# Reading a Binder's Interface, One Edit at a Time

The target is the ribosomal processing cysteine protease Prp from unclassified Candidatus Arthromitus, possibly one domain of it.

Target sequence: MINVELIYNEDKLFGFKVYGHSGYDVSGRDIVCAAVSSVTQSVIVGLDKVICNKFYLRIDNKKPLIHVDVSNYNEEDMEKAQILLQTFKYTLKELVDEYKDYVKIEMKEDKKDEI

Starting design, a 72-residue minibinder: SSYLKLQFLQVHAGMVGDPEVEAIVERLANASKSERPEILRELIRVAEEKGMAYAVSLAREILADGGDFDPQ

Folding the sequences together gives this model.
Amino acid sequence: MINVELIYNEDKLFGFKVYGHSGYDVSGRDIVCAAVSSVTQSVIVGLDKVICNKFYLRIDNKKPLIHVDVSNYNEEDMEKAQILLQTFKYTLKELVDEYKDYVKIEMKEDKKDEI
Amino acid sequence: SSYLKLQFLQVHAGMVGDPEVEAIVERLANASKSERPEILRELIRVAEEKGMAYAVSLAREILADGGDFDPQ
């Protein structure tokens, strides 16, 4: 199962975590894994190259895990980031609808550490 | 910019869980600049045989950039 955690506060997305293994069986033909990887890369490239490269990014190859946090973005960059993060959310929701046994999304509220 | 692509390649290989591809990617990450093109060609060949289209695409982009993925 690939796990996608969408981190939000007051209707704004502040980041996400993507982790786990799809379990789709055909390793070289794991289209769920490829789709998740491609969509995640697109968002990170957008944040890094188009908006502002000063965001939190942690990649752990062993879990595996990708963790993104844009909480330190200023107001202007945060507004731009919502376009990418909302696109990520809705694109991955379409994937979940088709591959329910291999990917899931959870919404996580970030109330305590307003970092 | 190819540093980020290497990181995506590393995490993607872990998500797929193919031990052969994971080993090649680990060798690539630890390689000297002069060694990288040959390892990338090996990765492309192995990933193509396994049908890992995303890994092939990333490896080709890194190779086109001369294997320049040292951290910023």

Nothing here has been measured: the structures are computed, and every verdict on binding is a prediction that rests on how a model rates the interface.

## 1. G14L

What does a glycine on a binding helix offer that a leucine might change? The edit is G14L, on the binder's helix 1. In the starting design, G14 has no side chain to offer, but its backbone hydrogen-bonds to the target's H21.

By the model, this mutant is much less likely to bind, and the starting design remains the incumbent. No trustworthy placement emerges for L14, so its new contacts cannot be read. A plausible inference is that leucine is simply too bulky for a spot where glycine sits close to the target.

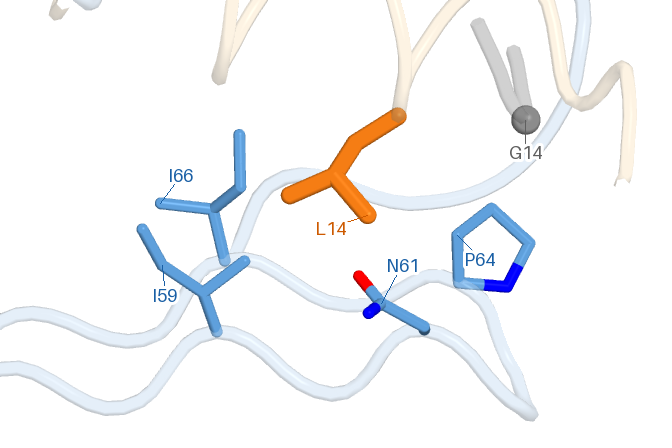
Close-up of G14L, with the old side chain in gray, the new one in orange, and the target's I59, N61, P64 and I66 in blue. Only one of the repeated predictions is pictured each time, with dashes for its possible hydrogen bonds; some don't hold up in repeat predictions, and the text doesn't count them.

## 2. Q10L

Does a polar residue facing an asparagine need to stay polar? The edit is Q10L, also on helix 1. The incumbent's Q10 lies against the target's N61, with no hydrogen bond seen between them.

Predicted affinity hardly moves, and the incumbent keeps its place. L10 still rests on the target's N61. Elsewhere, the binder's E26 gains a salt bridge with the target's K62, while the binder's V16 loses its contact with the target's S27. The contact with N61 probably does not depend on glutamine's polar end, since leucine keeps it.

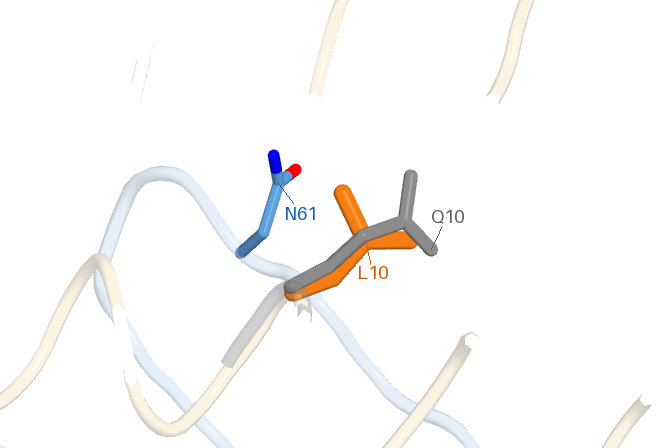
Close-up of Q10L, with the target's N61 drawn.

## 3. Q10M

What if the replacement is hydrophobic but long and flexible, closer to glutamine in shape? The edit is Q10M, made on the same incumbent, whose Q10 touches the target's N61.

The modelled interaction is about as strong as before, so the incumbent stays. M10 packs against N61 just as Q10 does, and no other contact changes. Together with the leucine mutant, this suggests that the position tolerates a range of mid-sized side chains, polar or not.

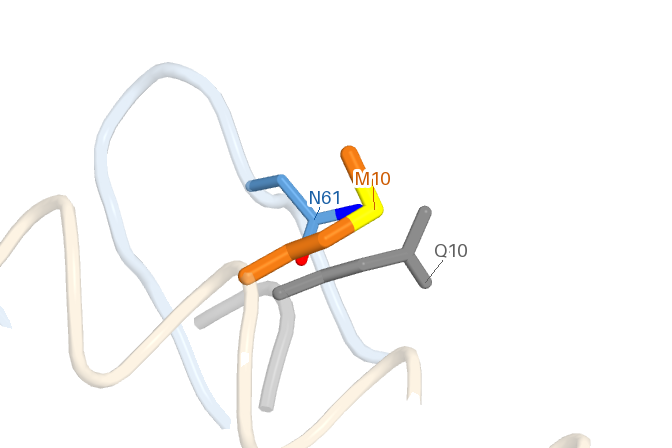
Close-up of Q10M, with the target's N61 drawn.

## 4. F8G

How much does one aromatic ring matter? The edit is F8G, which strips the side chain from a helix 1 residue. In the incumbent, F8 packs against the target's Q41 and I44.

The mutant is predicted to bind more weakly, and the incumbent is kept. The model settles on no reliable position for G8, so there are no new contacts to compare. The likely reason is the plain one: glycine has no side chain with which to replace the ring's hydrophobic surface.

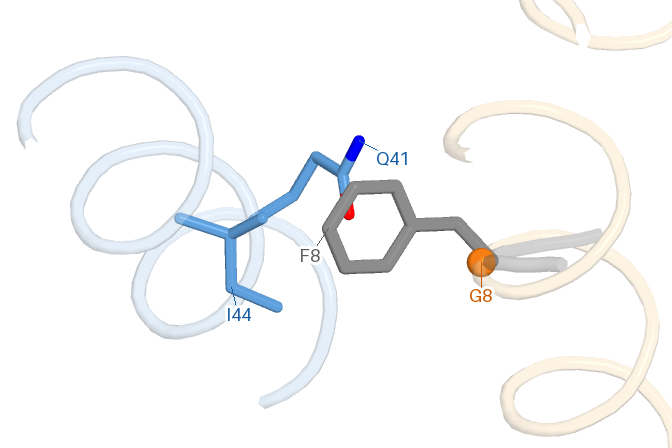
Close-up of F8G, with the target's Q41 and I44 drawn.

## 5. A47L

Can a residue that never meets the target affect binding? The edit is A47L, on the binder's helix 3. A47 makes no steady contact with the target.

The modelled interaction gets stronger, and A47L is carried forward as the new incumbent. L47 does not touch the target either. The visible change is elsewhere: the binder's F8 now also packs on the target's I59. Leucine is larger and more hydrophobic than alanine, so it may help the binder's own packing, though the contacts do not show this directly.

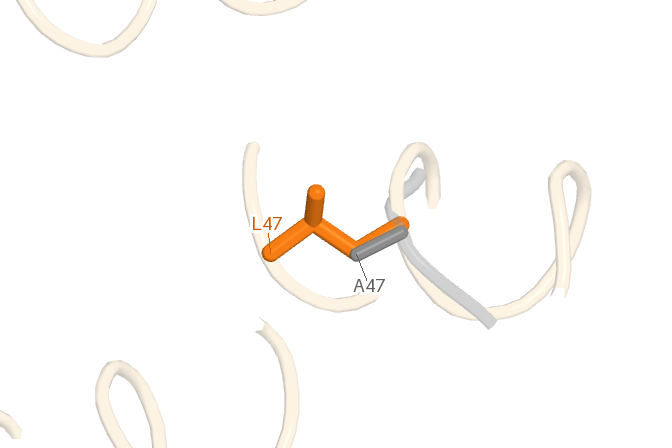
Close-up of A47L, where no target residue is close enough to be drawn.

## 6. P37K

What about swapping a rigid proline for a charged lysine, again away from the target? The edit is P37K on helix 3. P37 has no steady contact with the target in the incumbent.

The model sees the mutant as no more and no less likely to bind, and the incumbent holds. K37 makes no steady contact either, and the rest of the interface reads the same. With the position this far from the target, the added positive charge probably has little to act on.

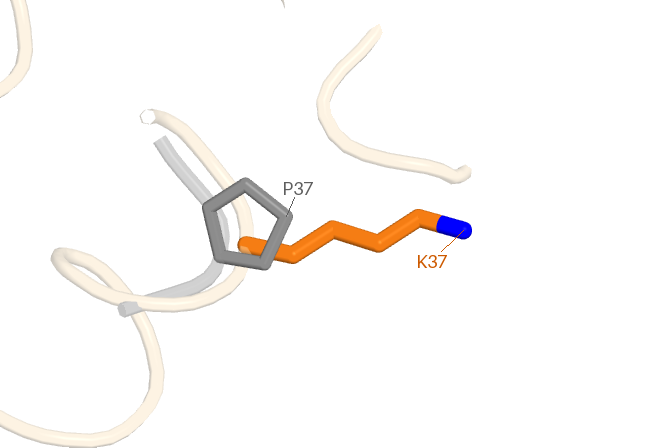
Close-up of P37K, where no target residue is close enough to be drawn.

## 7. L58S

Does a leucine at the margin of the interface earn its place? The edit is L58S, on the binder's helix 4. In the incumbent, L58 only grazes the target's Q41.

This edit is predicted to destabilize the complex, and the incumbent goes on unchanged. S58 has no steady contact with the target. So slight a contact seems a poor explanation by itself. Serine is smaller and more polar than leucine, so the cost may lie partly in lost hydrophobic packing within the binder.

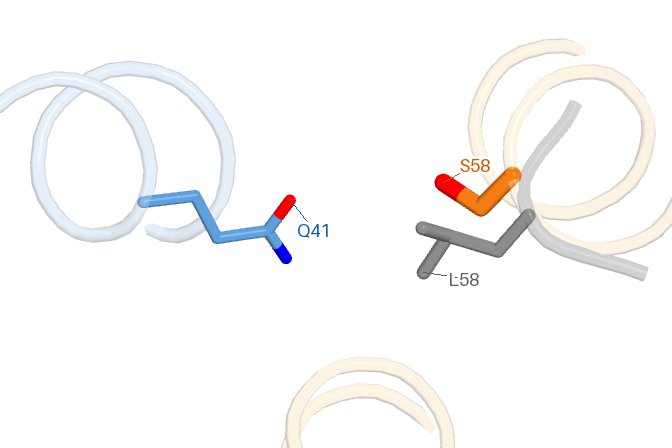
Close-up of L58S, with the target's Q41 drawn.

## 8. Q7N

Glutamine and asparagine carry the same amide group, so does one fewer carbon matter? The edit is Q7N on helix 1. The incumbent's Q7 packs against the target's I59.

Predicted affinity decreases, and the incumbent remains. N7 still touches I59, but its neighbours do not hold their contacts. The binder's F8 leaves I59, V11 and M15 both leave the target's P64, and M15 picks up the target's S37. The shorter side chain is the likely cause, since the amide itself is retained.

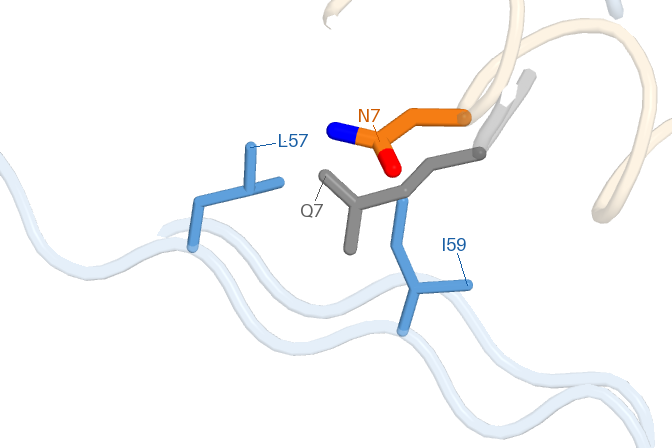
Close-up of Q7N, with the target's L57 and I59 drawn.

## 9. G14A

Position 14 has already been tried with leucine; what does a single methyl group do there? The edit is G14A, made on the incumbent that carries A47L. As before, G14 offers a backbone hydrogen bond to the target's H21.

By the model, the mutant is more likely to bind, and G14A joins A47L in the new incumbent. A14 keeps the backbone hydrogen bond to H21 and adds packing on the target's P64. The binder's M15 gains the target's V18 and I66 but gives up C33. Alanine is probably small enough to fit where leucine is not, while still adding a little hydrophobic surface.

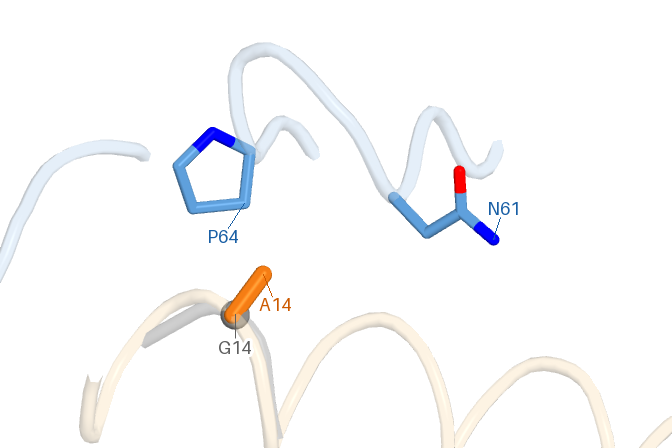
Close-up of G14A, with the target's N61 and P64 drawn.

## 10. F8Y

Tyrosine is phenylalanine plus one hydroxyl, so is it a safe exchange? The edit is F8Y. In the incumbent, F8 packs on the target's Q41, I44 and I59.

The mutant is predicted to bind far more weakly, and the incumbent stays. The model finds no dependable placement for Y8, so its contacts remain unknown. One inference is that the polar hydroxyl is unwelcome beside a surface that includes two isoleucines.

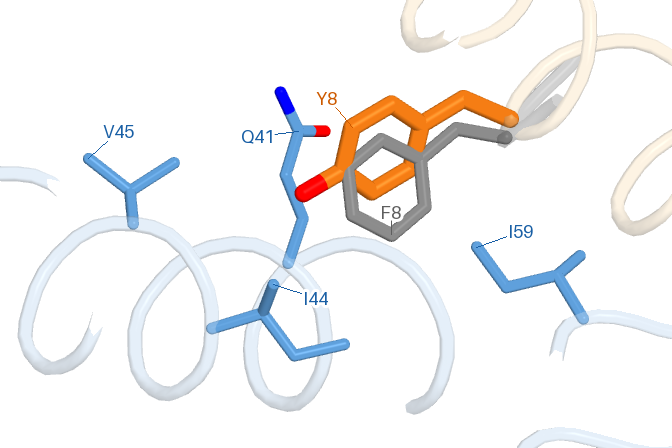
Close-up of F8Y, with the mutant laid onto the earlier design's pose and the target's Q41, I44, V45 and I59 drawn.

## 11. S32P

Could a stiffer loop make a difference? The edit is S32P, in a binder loop. S32 has no steady contact with the target.

Predicted affinity stays about level, and the incumbent is retained. P32 also stays clear of the target, and no other contact shifts. Proline restricts the backbone more than serine does, but the model shows neither gain nor harm from that here.

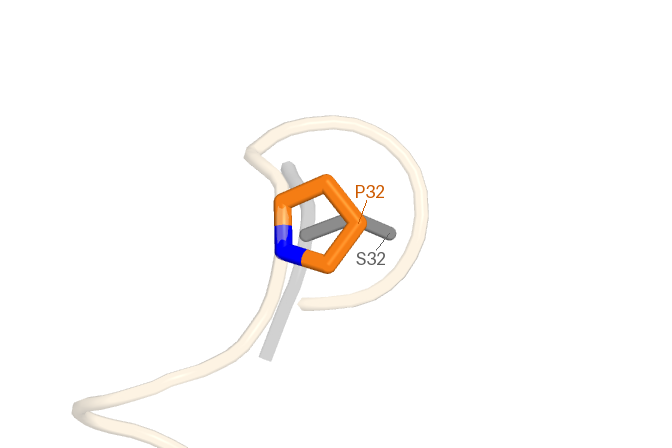
Close-up of S32P, where no target residue is close enough to be drawn.

## 12. Y54R

If a tyrosine both packs and hydrogen-bonds, which role can an arginine take over? The edit is Y54R on helix 4. The incumbent's Y54 packs on the target's S37, S38 and Q41, and also hydrogen-bonds to Q41.

The modelled interaction becomes much weaker, leaving the incumbent in place. R54 keeps a hydrogen bond to Q41, but all of the packing is gone. That bond alone is evidently not enough in the model, and the likely loss is the broad contact of the aromatic ring.

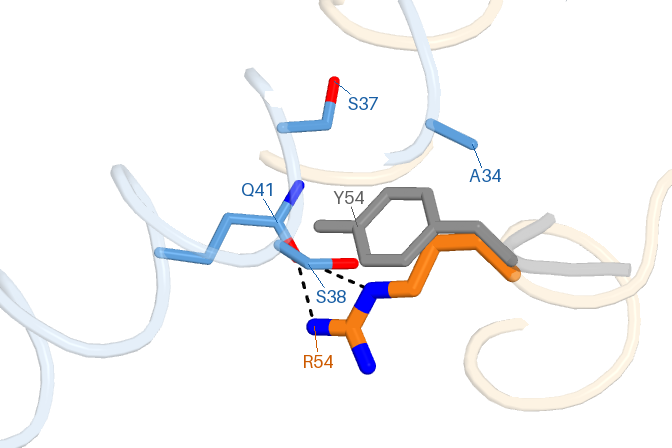
Close-up of Y54R, with the target's A34, S37, S38 and Q41 drawn.

## 13. F8W

If a ring is useful at position 8, is a bigger ring more useful? The edit is F8W. The incumbent's F8 packs on the target's Q41, I44 and I59.

This edit is predicted to destabilize the complex severely, and the incumbent is not replaced. Yet W8 touches more of the target: it keeps all three contacts and adds S37, T40 and I66. Its neighbours pay for it. The binder's M15 loses V18 and I66, though it gains a backbone-to-backbone hydrogen bond with S22, and Y54 no longer packs on Q41. Tryptophan's size probably crowds the residues around it.

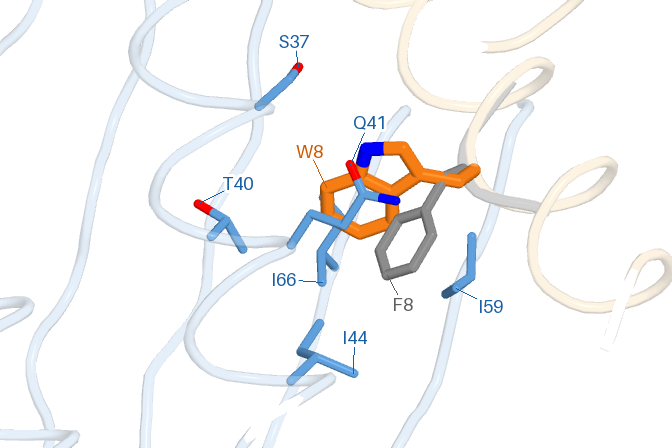
Close-up of F8W, with the target's S37, T40, Q41, I44, I59 and I66 drawn.

## 14. L6F

What can an aromatic ring do on helix 1 when it points away from the target? The edit is L6F. L6 makes no steady contact with the target in the incumbent.

The mutant is predicted to bind more tightly, so L6F is carried forward alongside A47L and G14A. F6 itself does not reach the target, but two other binder residues gain contacts: V11 with the target's N61, and Y54 with A34. Phenylalanine is larger than leucine, so it may support those residues from within the binder, though this is only an inference.

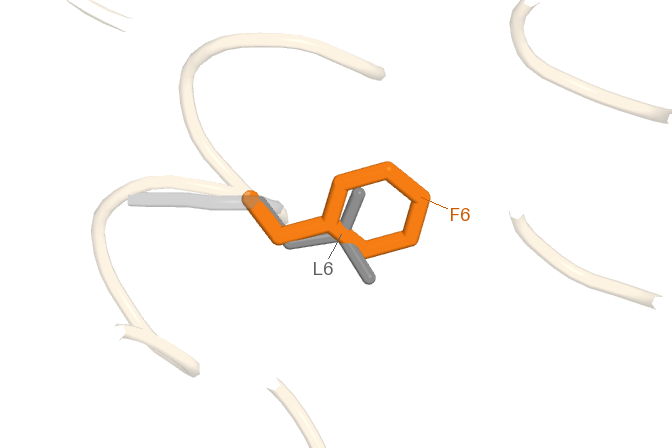
Close-up of L6F, where no target residue is close enough to be drawn.

## 15. L4W

Can a large aromatic turn a marginal contact into a firm one? The edit is L4W, near the start of helix 1. In the new incumbent, L4 lies only loosely against the target's I44, D48, L57 and I59.

By the model, binding becomes far less likely, and the incumbent survives. W4 does pack on L57 and I59, but the binder's V11 loses N61 and Y54 loses A34. Those are the very contacts that appeared with L6F. Tryptophan's bulk probably disturbs the fit of the helix as a whole.

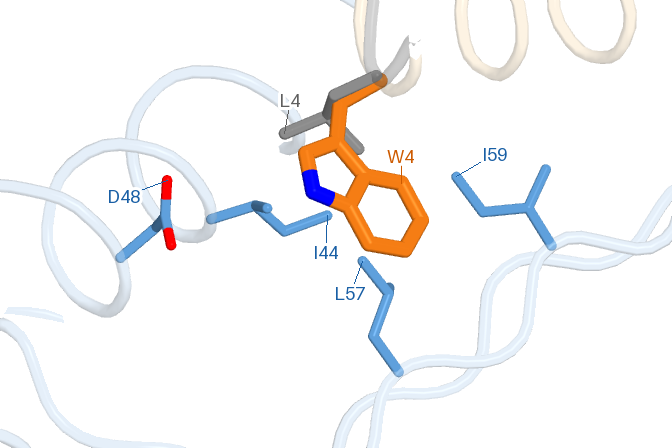
Close-up of L4W, with the target's I44, D48, L57 and I59 drawn.

## 16. Q7V

Q7 sits against an isoleucine, so would a hydrophobic valine suit it? The edit is Q7V. The incumbent's Q7 packs on the target's I59.

Predicted affinity decreases sharply, and the incumbent stays. V7 packs on the target's I44 and L57 instead, and the whole binder shifts. L4 picks up K49, F8 trades I44 and I59 for V45, and Q10 trades N61 for I59. Valine is shorter than glutamine and lacks its amide; either difference could be responsible, and this mutant cannot separate them.

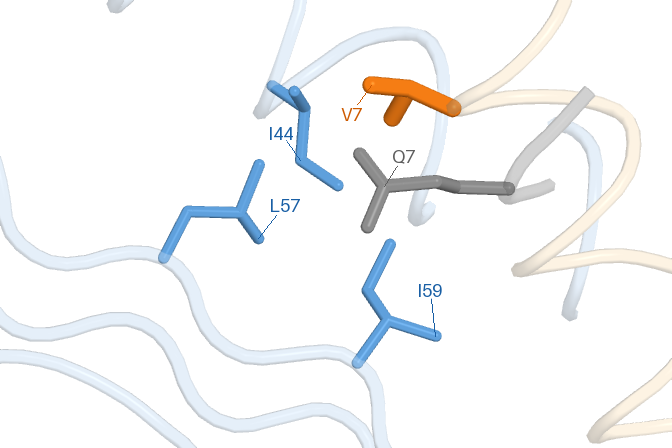
Close-up of Q7V, with the target's I44, L57 and I59 drawn.

## 17. H12Y

Can tyrosine stand in for a histidine that both packs and hydrogen-bonds? The edit is H12Y, in the middle of helix 1. The incumbent's H12 packs on the target's C33 and S37 and hydrogen-bonds to S37.

The modelled interaction gets weaker, and the incumbent is kept. Y12 packs on C33 and A34, but both the contact and the hydrogen bond with S37 are lost. Around it, F8 swaps I59 for I66, V11 loses I59 and P64, and M15 gains C33. The larger tyrosine probably cannot settle where histidine does.

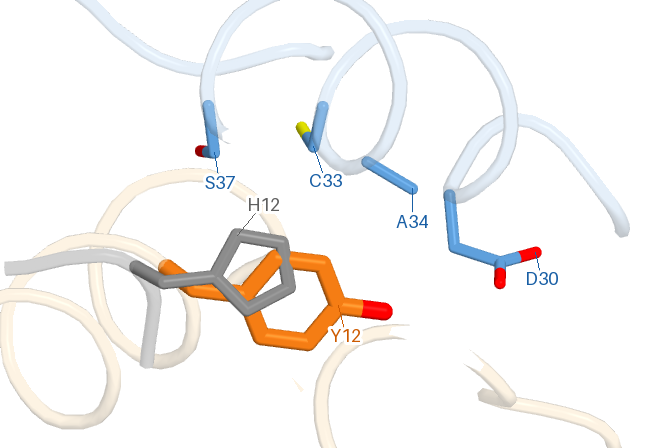
Close-up of H12Y, with the target's D30, C33, A34 and S37 drawn.

## 18. V11A

How much does valine's modest bulk contribute at the centre of a contact patch? The edit is V11A. In the incumbent, V11 packs on the target's I59, N61, P64 and I66.

The mutant is predicted to bind more weakly, so the incumbent is unchanged. A11 retains only I66, and the binder's M15 loses V18. Alanine likely offers too little hydrophobic surface to cover the patch that valine covers.

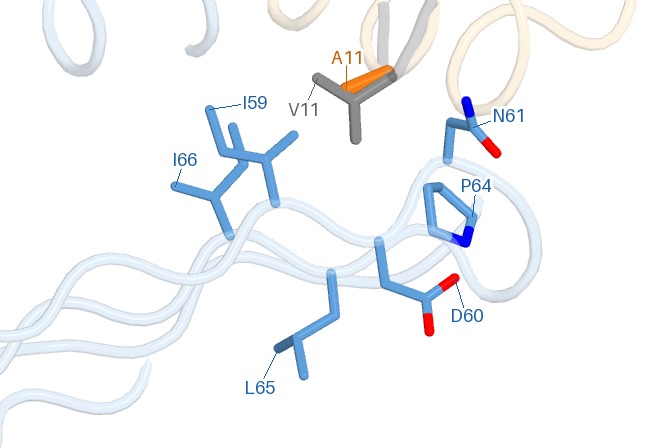
Close-up of V11A, with the target's I59, D60, N61, P64, L65 and I66 drawn.

## 19. V11Y

And if position 11 is given more bulk, plus a hydroxyl? The edit is V11Y, replacing the same valine with its four target contacts.

The complex is predicted to be strongly destabilized, and the incumbent stands. Y11 gains a hydrogen bond from its side chain to the backbone of the target's V18, and packs on P64, L65 and I66. It loses I59 and N61, however. F8 moves from I59 to I66, while M15 drops V18 and P64 and gains C33. The ring is probably too large for valine's place, and the new hydrogen bond does not make up for it.

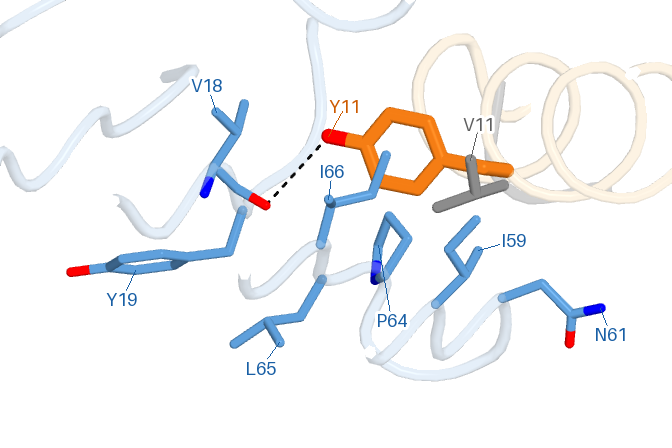
Close-up of V11Y, with the target's V18, Y19, I59, N61, P64, L65 and I66 drawn.

## The overall best

The best design is the incumbent that carries A47L, G14A and L6F. The model rates it far more likely to bind than the starting design.

Final design: SSYLKFQFLQVHAAMVGDPEVEAIVERLANASKSERPEILRELIRVLEEKGMAYAVSLAREILADGGDFDPQ

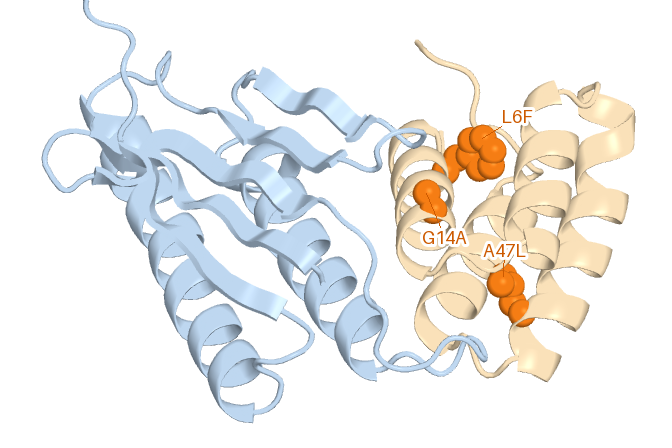
The whole final complex, with the target in pale blue, the binder in pale orange, and the side chains that differ from the start as orange spheres.

## What this target wants from a binder

Which positions carry the interface? In the model, mostly one face of the binder's helix 1, with Y54 on helix 4 adding a second point of contact.

The predictions favor phenylalanine at position 8, against the target's Q41, I44 and I59: glycine, tyrosine and tryptophan all do worse. They favor valine at 11, where alanine covers too little and tyrosine disturbs too much. At 7 they favor glutamine over asparagine or valine, and at 12 histidine over tyrosine, with its hydrogen bond to the target's S37. At 54, tyrosine's packing appears to matter beyond its hydrogen bond to Q41, which arginine keeps without success.

Position 14 wants something very small. Alanine improves on glycine, while leucine, tried in the starting design, fares far worse. Position 10 is more forgiving, as glutamine, leucine and methionine come out about equal against the target's N61.

Residues that miss the target deserve attention too. A47L and L6F both improve the prediction without touching it, perhaps by supporting the binder's own structure, whereas P37K and S32P change little.

What should be avoided? Chiefly, extra bulk on the tightly fitted face of helix 1. Tryptophan at 4 or 8 and tyrosine at 11 each make new contacts or firmer ones, yet all are predicted to bind much more weakly. A new contact is worth having, in these predictions, only when the neighbouring contacts survive it.